Q: The target is H-NS/stpA-binding protein 2 from Shimwellia: MLMTVLDYILKFRKINNLESLEKLFDHLNYSLTDSAEIINMYRAADHRRAELVSGGKLFDPGQVPKTIWRFVQ

The starting antibody Fv, numbered sequentially along each chain, is: VH: QVQLVQSGAEVKKPGSSVKVSCKASGGSFSRSYFSWVRQAPGQGLEWMGGIFPIYGRANYAQKFQGRVTITADESTSTAYMELSSLRSEDTAVYYCARAQAVGLGFFALESSSEKIWGQGTTVTVSS VL: QSALTQPASVSASPGQSITISCTGTSSNIGAFPYVSWYQQHPGKAPKLLIFDDDDRASGVSHRFSGSKSGNTASLTISGLQAEDEADYYCSSYDQYYGFVFGTGTKVTVL

Computed backbone of the complex, before any changes:
């Protein structure tokens, strides 16, 4: 079953620091095979990175303020 | 200055393959997303797939899954798209496009103010 | 693969304003702030005008502006000039189909 961006955001929200997030990201990047699901996962990881650099503030999908993106690496 | 230079026009027979190159200069090759987009005569733009060289992973539009292979060679700063089992309806101009991350995470690609297109490569499939 | 819907053509006289619509769904335009607009003159590669729904690309005239409401994005060209005669495409990301382009709009300057 294809997981959506929101599905991956919820998965990444179980993780509360960037180091652990990047470990899960690397695992998923190796293990996923569906092209659309890979892109959904990538977008969700960026979303969660933005939340974590914002002190853990939660944003709805598509609602990360544009100014936050300069702090995501 | 950021530029993408594509390989020259190709004439192919049905059933064969074509491999188009896209040489990038300027910016960070590995931290870019390279898309391949085609345009049949008189038609609109159609996304085929792309690659993140830093992750070494390509992704593909479902329509082209199994027929397209997208790769990147960091040592030559060149992205490639290979389309196999060519048919006459694959006659099109093939573009590469580069989105450069702008001081952001790897996936703020749609936020890139610097999406640059190559000049296009005409592929003609005729019997 | 899904495409975003655009009018086939729009025309106006020099100096007027036009608006090109780009209609998608809640899985693409309605889900992400990632609408881009491209201008393509005959025989040329597309050129980025607008990204992130409403941000102008570097060097693009302030006569071009983007906006979005719900599942519909719009490109407005004010002070229409002869060189604006071109094809215009929107694009977005769809969480099921990946990157998608609009059907294209031919702008004619009368």
């Amino acid at each position: 079953m294809l997981m959506t961006v929101l599905d991956y955001i919820l998965k990444f929200r179980k993780i509360n620091n960037l180091e652990s997030l990047e470990k899960l990201f690397d695992h998923l990047n190796y293990s996923l095979t569906d092209s659309a699901e890979i892109i959904n996962m990538y977008r969700a990881a960026d979303h969660r990175r933005a939340e974590l650099v914002s002190g853990g503030k939660l944003f709805d999908p598509g609602q990360v303020p544009k100014t936050i993106w300069r702090f995501v690496q | 200055q950021v530029q993408l230079v594509q390989s020259g026009a190709e004439v192919k027979k049905p059933g064969s393959s074509v491999k188009v190159s896209c040489k990038a200069s300027g910016g960070s090759f590995s931290r870019s997303y390279f898309s391949w987009v085609r345009q049949a005569p008189g038609q609109g733009l159609e996304w085929m797939g792309g690659i993140f060289p830093i992750y070494g992973r390509a992704n593909y539009a479902q329509k082209f899954q199994g027929r397209v292979t997208i790769t990147a060679d960091e040592s030559t700063s060149t992205a490639y798209m290979e389309l196999s089992s060519l048919r006459s309806e694959d006659t099109a101009v093939y573009y590469c496009a580069r989105a450069q991350a702008v001081g952001l995470g790897f996936f703020a690609l749609e936020s890139s103010s610097e999406k640059i297109w190559g000049q296009g490569t005409t592929v003609t499939v005729s019997s | 693969q899904s495409a975003l819907t655009q009018p086939a053509s729009v025309s106006a006289s020099p100096g007027q304003s036009i608006t090109i619509s780009c209609t998608g769904t809640s899985s693409n335009i309605g889900a992400f702030p990632y609408v881009s607009w491209y201008q393509q003159h005959p025989g040329k590669a597309p050129k980025l005008l607008i990204f992130d729904d409403d941000d102008r690309a570097s060097g693009v005239s302030h006569r071009f502006s983007g906006s979005k409401s719900g599942n519909t994005a719009s490109l407005t060209i004010s002070g229409l000039q002869a060189e604006d005669e071109a094809d215009y495409y929107c694009s977005s990301y769809d969480q099921y189909y990946g990157f998608v382009f609009g059907t294209g709009t031919k702008v004619t300057v009368l």

A: Every structure and binding outcome here is predicted, not measured.

Q: What's the likely effect of VH Phe52→Ile, in CDR-H2?

A: Likely no real change in binding. Neither the aromatic ring nor the branched side chain gives a reliable placement on the target, so there are no contacts to compare. The starting design remains the template.

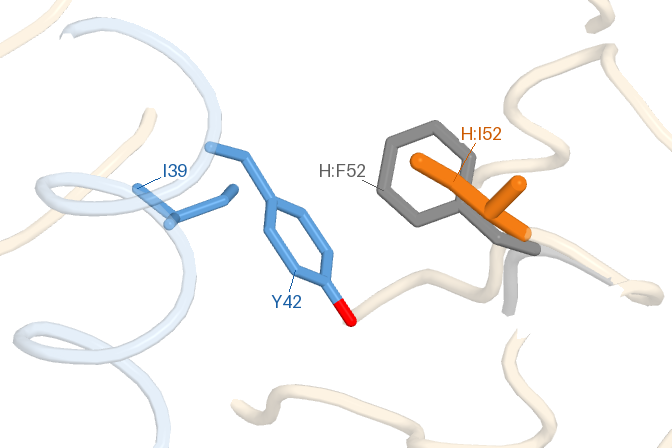
VH Phe52→Ile beside target Ile39 and Tyr42, with the old side chain gray, the new one orange and target residues blue. These views use one predicted model apiece and draw its polar contacts as dashes; only those that persist from model to model count as bonds in the text.

Q: Say whether VH Tyr33→Leu, in CDR-H1, raises binding.

A: It doesn't; predicted binding falls, and VH Tyr33 stays. Leucine gives up the ring and hydroxyl, but with the complex still uncertain, contacts can't explain the loss.

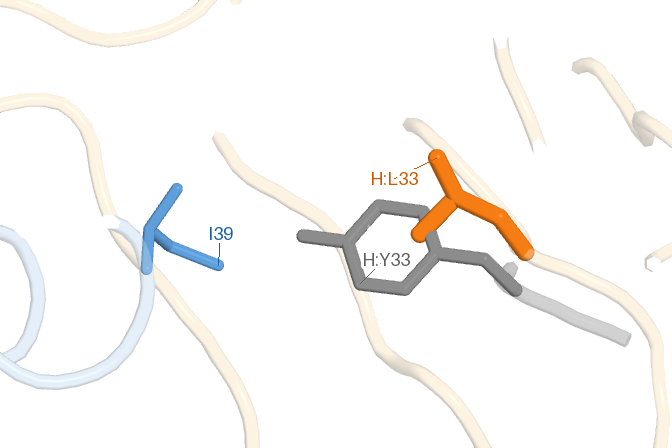
VH Tyr33→Leu beside target Ile39.

Q: Is the variant combining VH Gly105→Ala and VL Gln95→Asp better, worse or the same as the template?

A: Better in predicted binding, and it becomes the template. The binder now takes a definite position. In CDR-H3, the methyl of VH Ala105 rests against target Trp69 and Val72; in CDR-L3, VL Asp95 hydrogen-bonds to the backbone of target Val5. A methyl suits nonpolar neighbors and a carboxylate suits a backbone NH, so either change, or both, could be responsible.

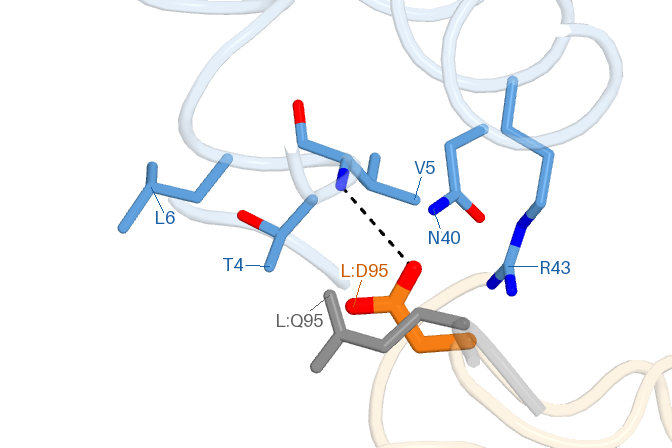
VL Gln95→Asp with target Thr4, Val5, Leu6, Asn40 and Arg43.

Q: Could VL Asp95→Lys alter the binder's grip?

A: Yes, the predicted grip loosens, so aspartate is kept. The binder no longer docks convincingly. Lysine's charged amine cannot accept a hydrogen bond from target Val5, and it may also be repelled by target Arg43.

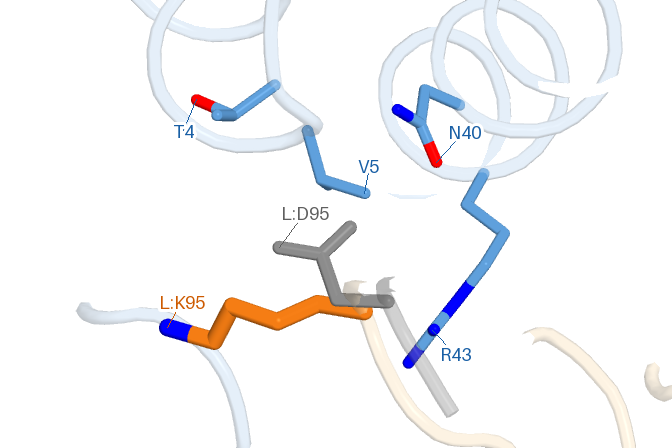
VL Asp95→Lys overlaid on the earlier pose, with target Thr4, Val5, Asn40 and Arg43.

Q: True or false: VH Tyr55→Gly, in CDR-H2, changes binding very little.

A: False; predicted binding deteriorates sharply, and the template stands. The tyrosine lies against target Phe25 and Tyr42, whereas the glycine variant has no dependable placement. Removing the ring probably empties an aromatic cluster and may slacken the loop.

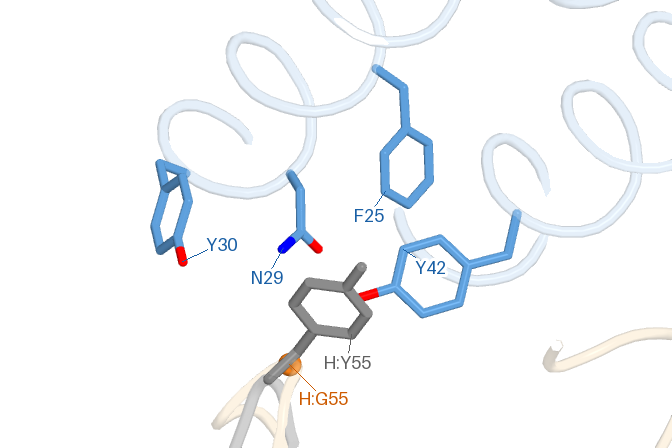
VH Tyr55→Gly overlaid on the earlier pose, with target Phe25, Asn29, Tyr30 and Tyr42.

Q: Evaluate VH Arg57→Pro together with VH Gly103→Asp.

A: This variant probably underperforms the template by a wide margin, and is dropped. In CDR-H2, VH Arg57 hydrogen-bonds to the backbone of target Asn29 and Leu32 and leans on Ile38; in CDR-H3, VH Gly103 only grazes target Val72. After the changes, the binder's position is uncertain. Proline cannot donate those hydrogen bonds, but the added charge of aspartate could share the blame.

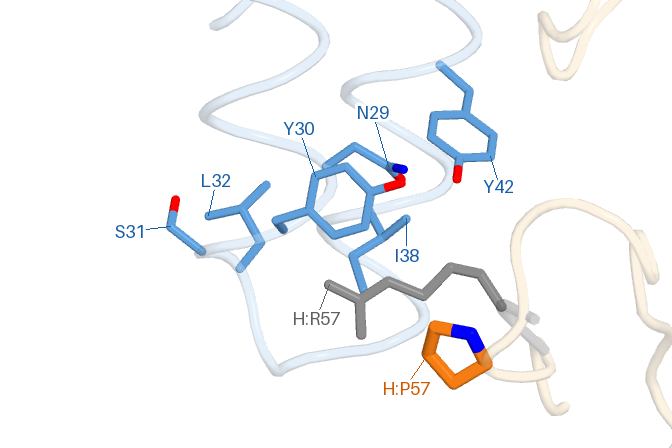
VH Arg57→Pro overlaid on the earlier pose, with target residues including Asn29, Leu32 and Ile38.

Q: What's the likely effect of VL Asp54→Tyr plus VL Asp95→Tyr?

A: Likely a loss in binding, so both aspartates stay. No clear complex forms in the model. VL Asp54, in CDR-L2, has no consistent target contact to lose, which makes VL Asp95 and its bond to target Val5 the likelier source, though the two effects aren't separated.

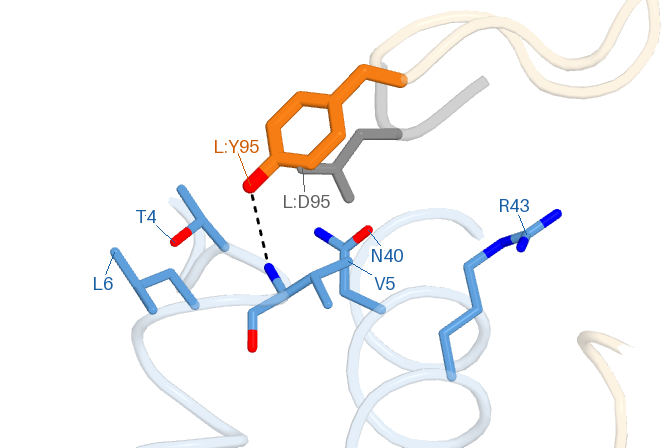
VL Asp95→Tyr with target Thr4, Val5, Leu6, Asn40 and Arg43.

Q: Say whether VL Phe32→Ser, in CDR-L1, raises binding.

A: It doesn't; predicted binding is flat, and the template is unchanged. The ring touches target Val5, while the small serine merely brushes target Gly62. VL Asp95 trades its bond to Val5 for a salt bridge with target Arg43, and VH Phe107 leaves target Tyr42. The gains and losses may cancel.

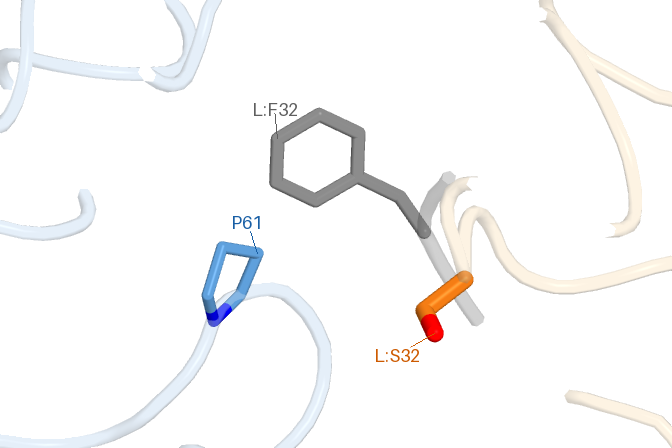
VL Phe32→Ser near target Pro61, with the old binder overlaid on the new pose.

Q: Is the neighboring change, VL Pro33→Phe, better, worse or the same?

A: Better, by prediction, and it joins the template. Proline makes no lasting contact, whereas phenylalanine reaches target Val5 and Arg43, plausibly covering the valine and the arginine's hydrocarbon stem. VL Phe32 also gains target Pro61 and Gly62, and VH Phe107 shifts from target Tyr42 to Trp69, so some benefit may be indirect.

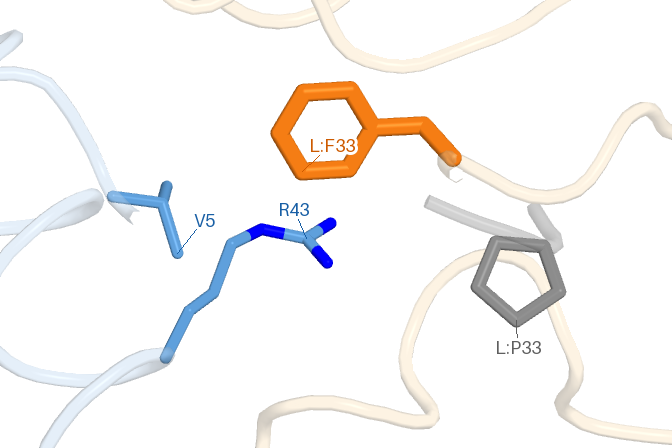
VL Pro33→Phe near target Val5 and Arg43, with the old binder overlaid on the new pose.

Q: Could VL Phe32→Ile now alter the grip?

A: Yes, the modelled grip loosens, so phenylalanine remains. Isoleucine keeps target Val5 and Pro61 but misses Gly62. Since serine is tolerated in the earlier template, the ring may matter only beside VL Phe33, or isoleucine's branching may fit poorly.

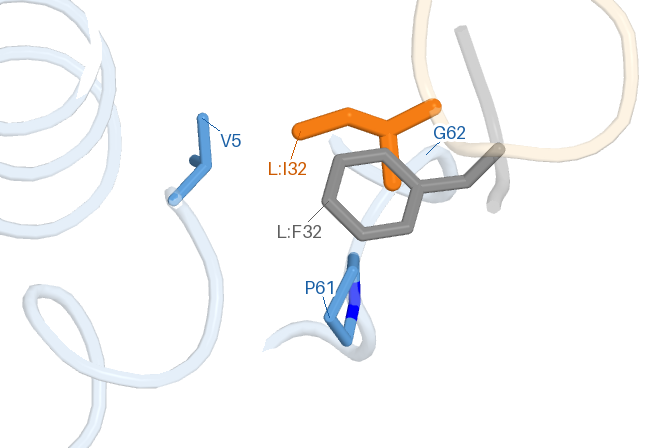
VL Phe32→Ile with target Val5, Pro61 and Gly62.

Q: True or false: VH Asn59→Val, in CDR-H2, changes binding very little.

A: False; predicted binding improves greatly, making this the template. Asparagine sits against target Ser35 and Ile39; valine keeps both and adds Ile38. A compact nonpolar group probably suits those helical isoleucines better than a polar amide does. Meanwhile, VH Arg57 gains target Tyr42 and VL Phe32 loses target Gly62.

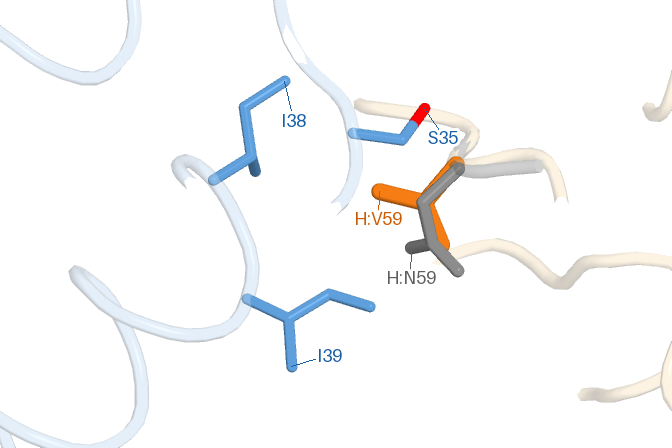
VH Asn59→Val with target Ser35, Ile38 and Ile39.

Q: Evaluate VH Val59→Met against that template.

A: It probably underperforms badly, and valine is retained. Both touch target Ser35, Ile38 and Ile39, so the contacts don't explain the gap. Methionine, longer and more flexible, may fit less snugly.

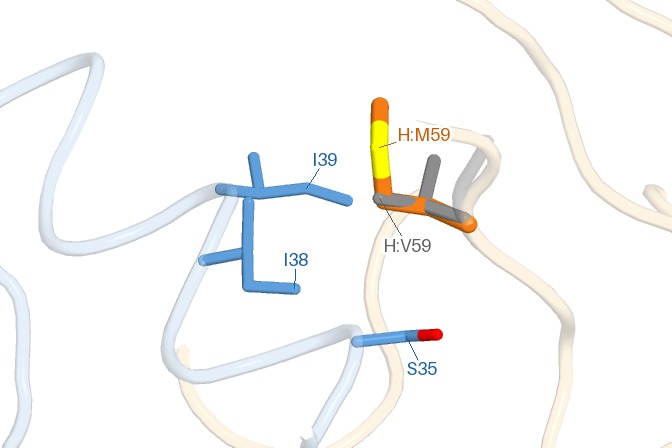
VH Val59→Met with target Ser35, Ile38 and Ile39.

Q: What's the likely effect of VH Val59→Ser?

A: Likely a large loss in binding, so valine stays. Like asparagine, serine is polar and meets target Ser35 and Ile39 but not Ile38. Together, the four residues suggest that this site needs a side chain both compact and hydrophobic.

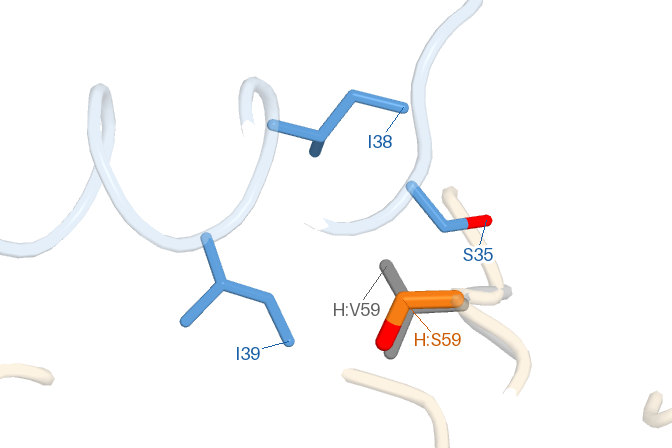
VH Val59→Ser with target Ser35, Ile38 and Ile39.

Q: Say whether VH Arg57→Lys raises binding.

A: It doesn't; computed binding is level, and the template keeps arginine. Lysine preserves the hydrogen bonds to the backbone of target Asn29 and Leu32, and the packing against Asn29, Ile38 and Tyr42. Either long, positively charged donor seems to serve.

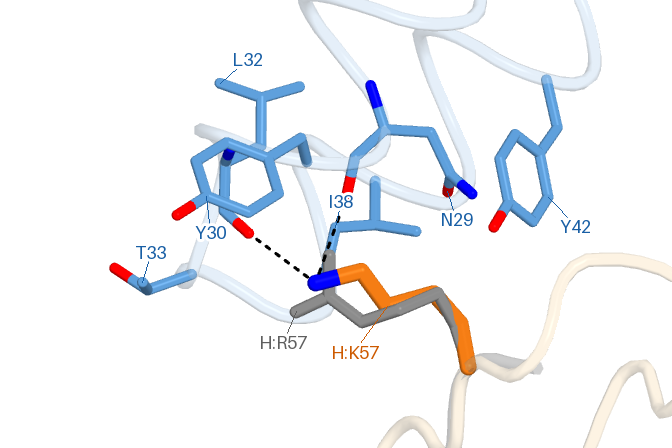
VH Arg57→Lys with target residues including Asn29, Leu32, Ile38 and Tyr42.

Q: Is VH Tyr55→Arg better, worse or the same as the template?

A: Worse in predicted binding, so it isn't adopted. Arginine still meets target Phe25 and Tyr42, and its backbone still bonds to target Asn29. However, its positive charge lands near target Arg49, where repulsion is likely, and VH Arg57 loses contact with Tyr42.

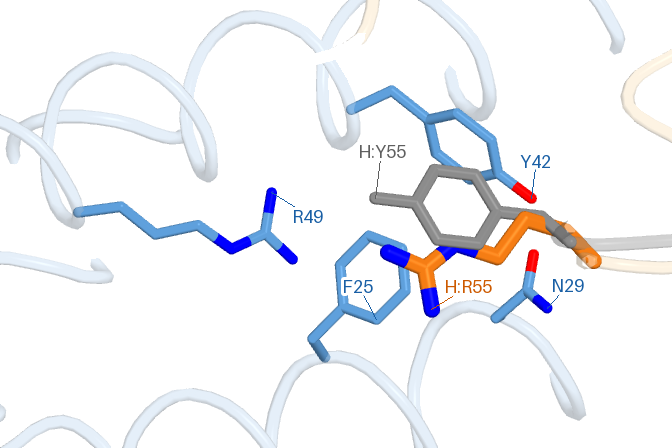
VH Tyr55→Arg with target Phe25, Asn29, Tyr42 and Arg49.

Q: Which design is best overall?

A: The one carrying VH Asn59→Val, VH Gly105→Ala, VL Pro33→Phe and VL Gln95→Asp, predicted to bind far better than the start: VH: QVQLVQSGAEVKKPGSSVKVSCKASGGSFSRSYFSWVRQAPGQGLEWMGGIFPIYGRAVYAQKFQGRVTITADESTSTAYMELSSLRSEDTAVYYCARAQAVGLAFFALESSSEKIWGQGTTVTVSS VL: QSALTQPASVSASPGQSITISCTGTSSNIGAFFYVSWYQQHPGKAPKLLIFDDDDRASGVSHRFSGSKSGNTASLTISGLQAEDEADYYCSSYDDYYGFVFGTGTKVTVL

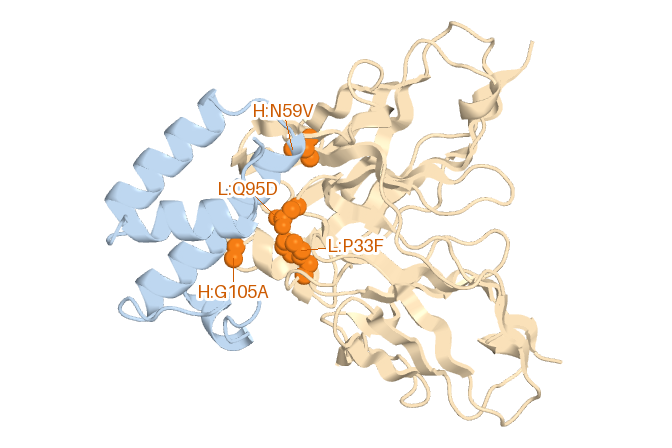
The final complex, with the target pale blue, the binder pale orange and side chains that differ from the start as orange spheres.

Q: What does this target want from a binder?

A: The predictions favor close nonpolar packing on its helices: compact VH Val59 against target Ile38 and Ile39, aromatic VH Tyr55 against target Phe25 and Tyr42, and VL Phe33 against target Val5 and Arg43, with VL Phe32 alongside. They also favor hydrogen bonds to the target's backbone, through arginine or lysine at VH 57 and aspartate at VL 95.

In the final model, VH Ala105 and Phe107 help cover target Trp69, VH Glu110 pairs with target Arg43, and VL Asp52 and Asp55 pair with target Lys66, though no variant isolates their contributions.

The predictions argue against polar or long side chains at VH 59, glycine or a positive charge at VH 55, lysine at VL 95, and isoleucine at VL 32.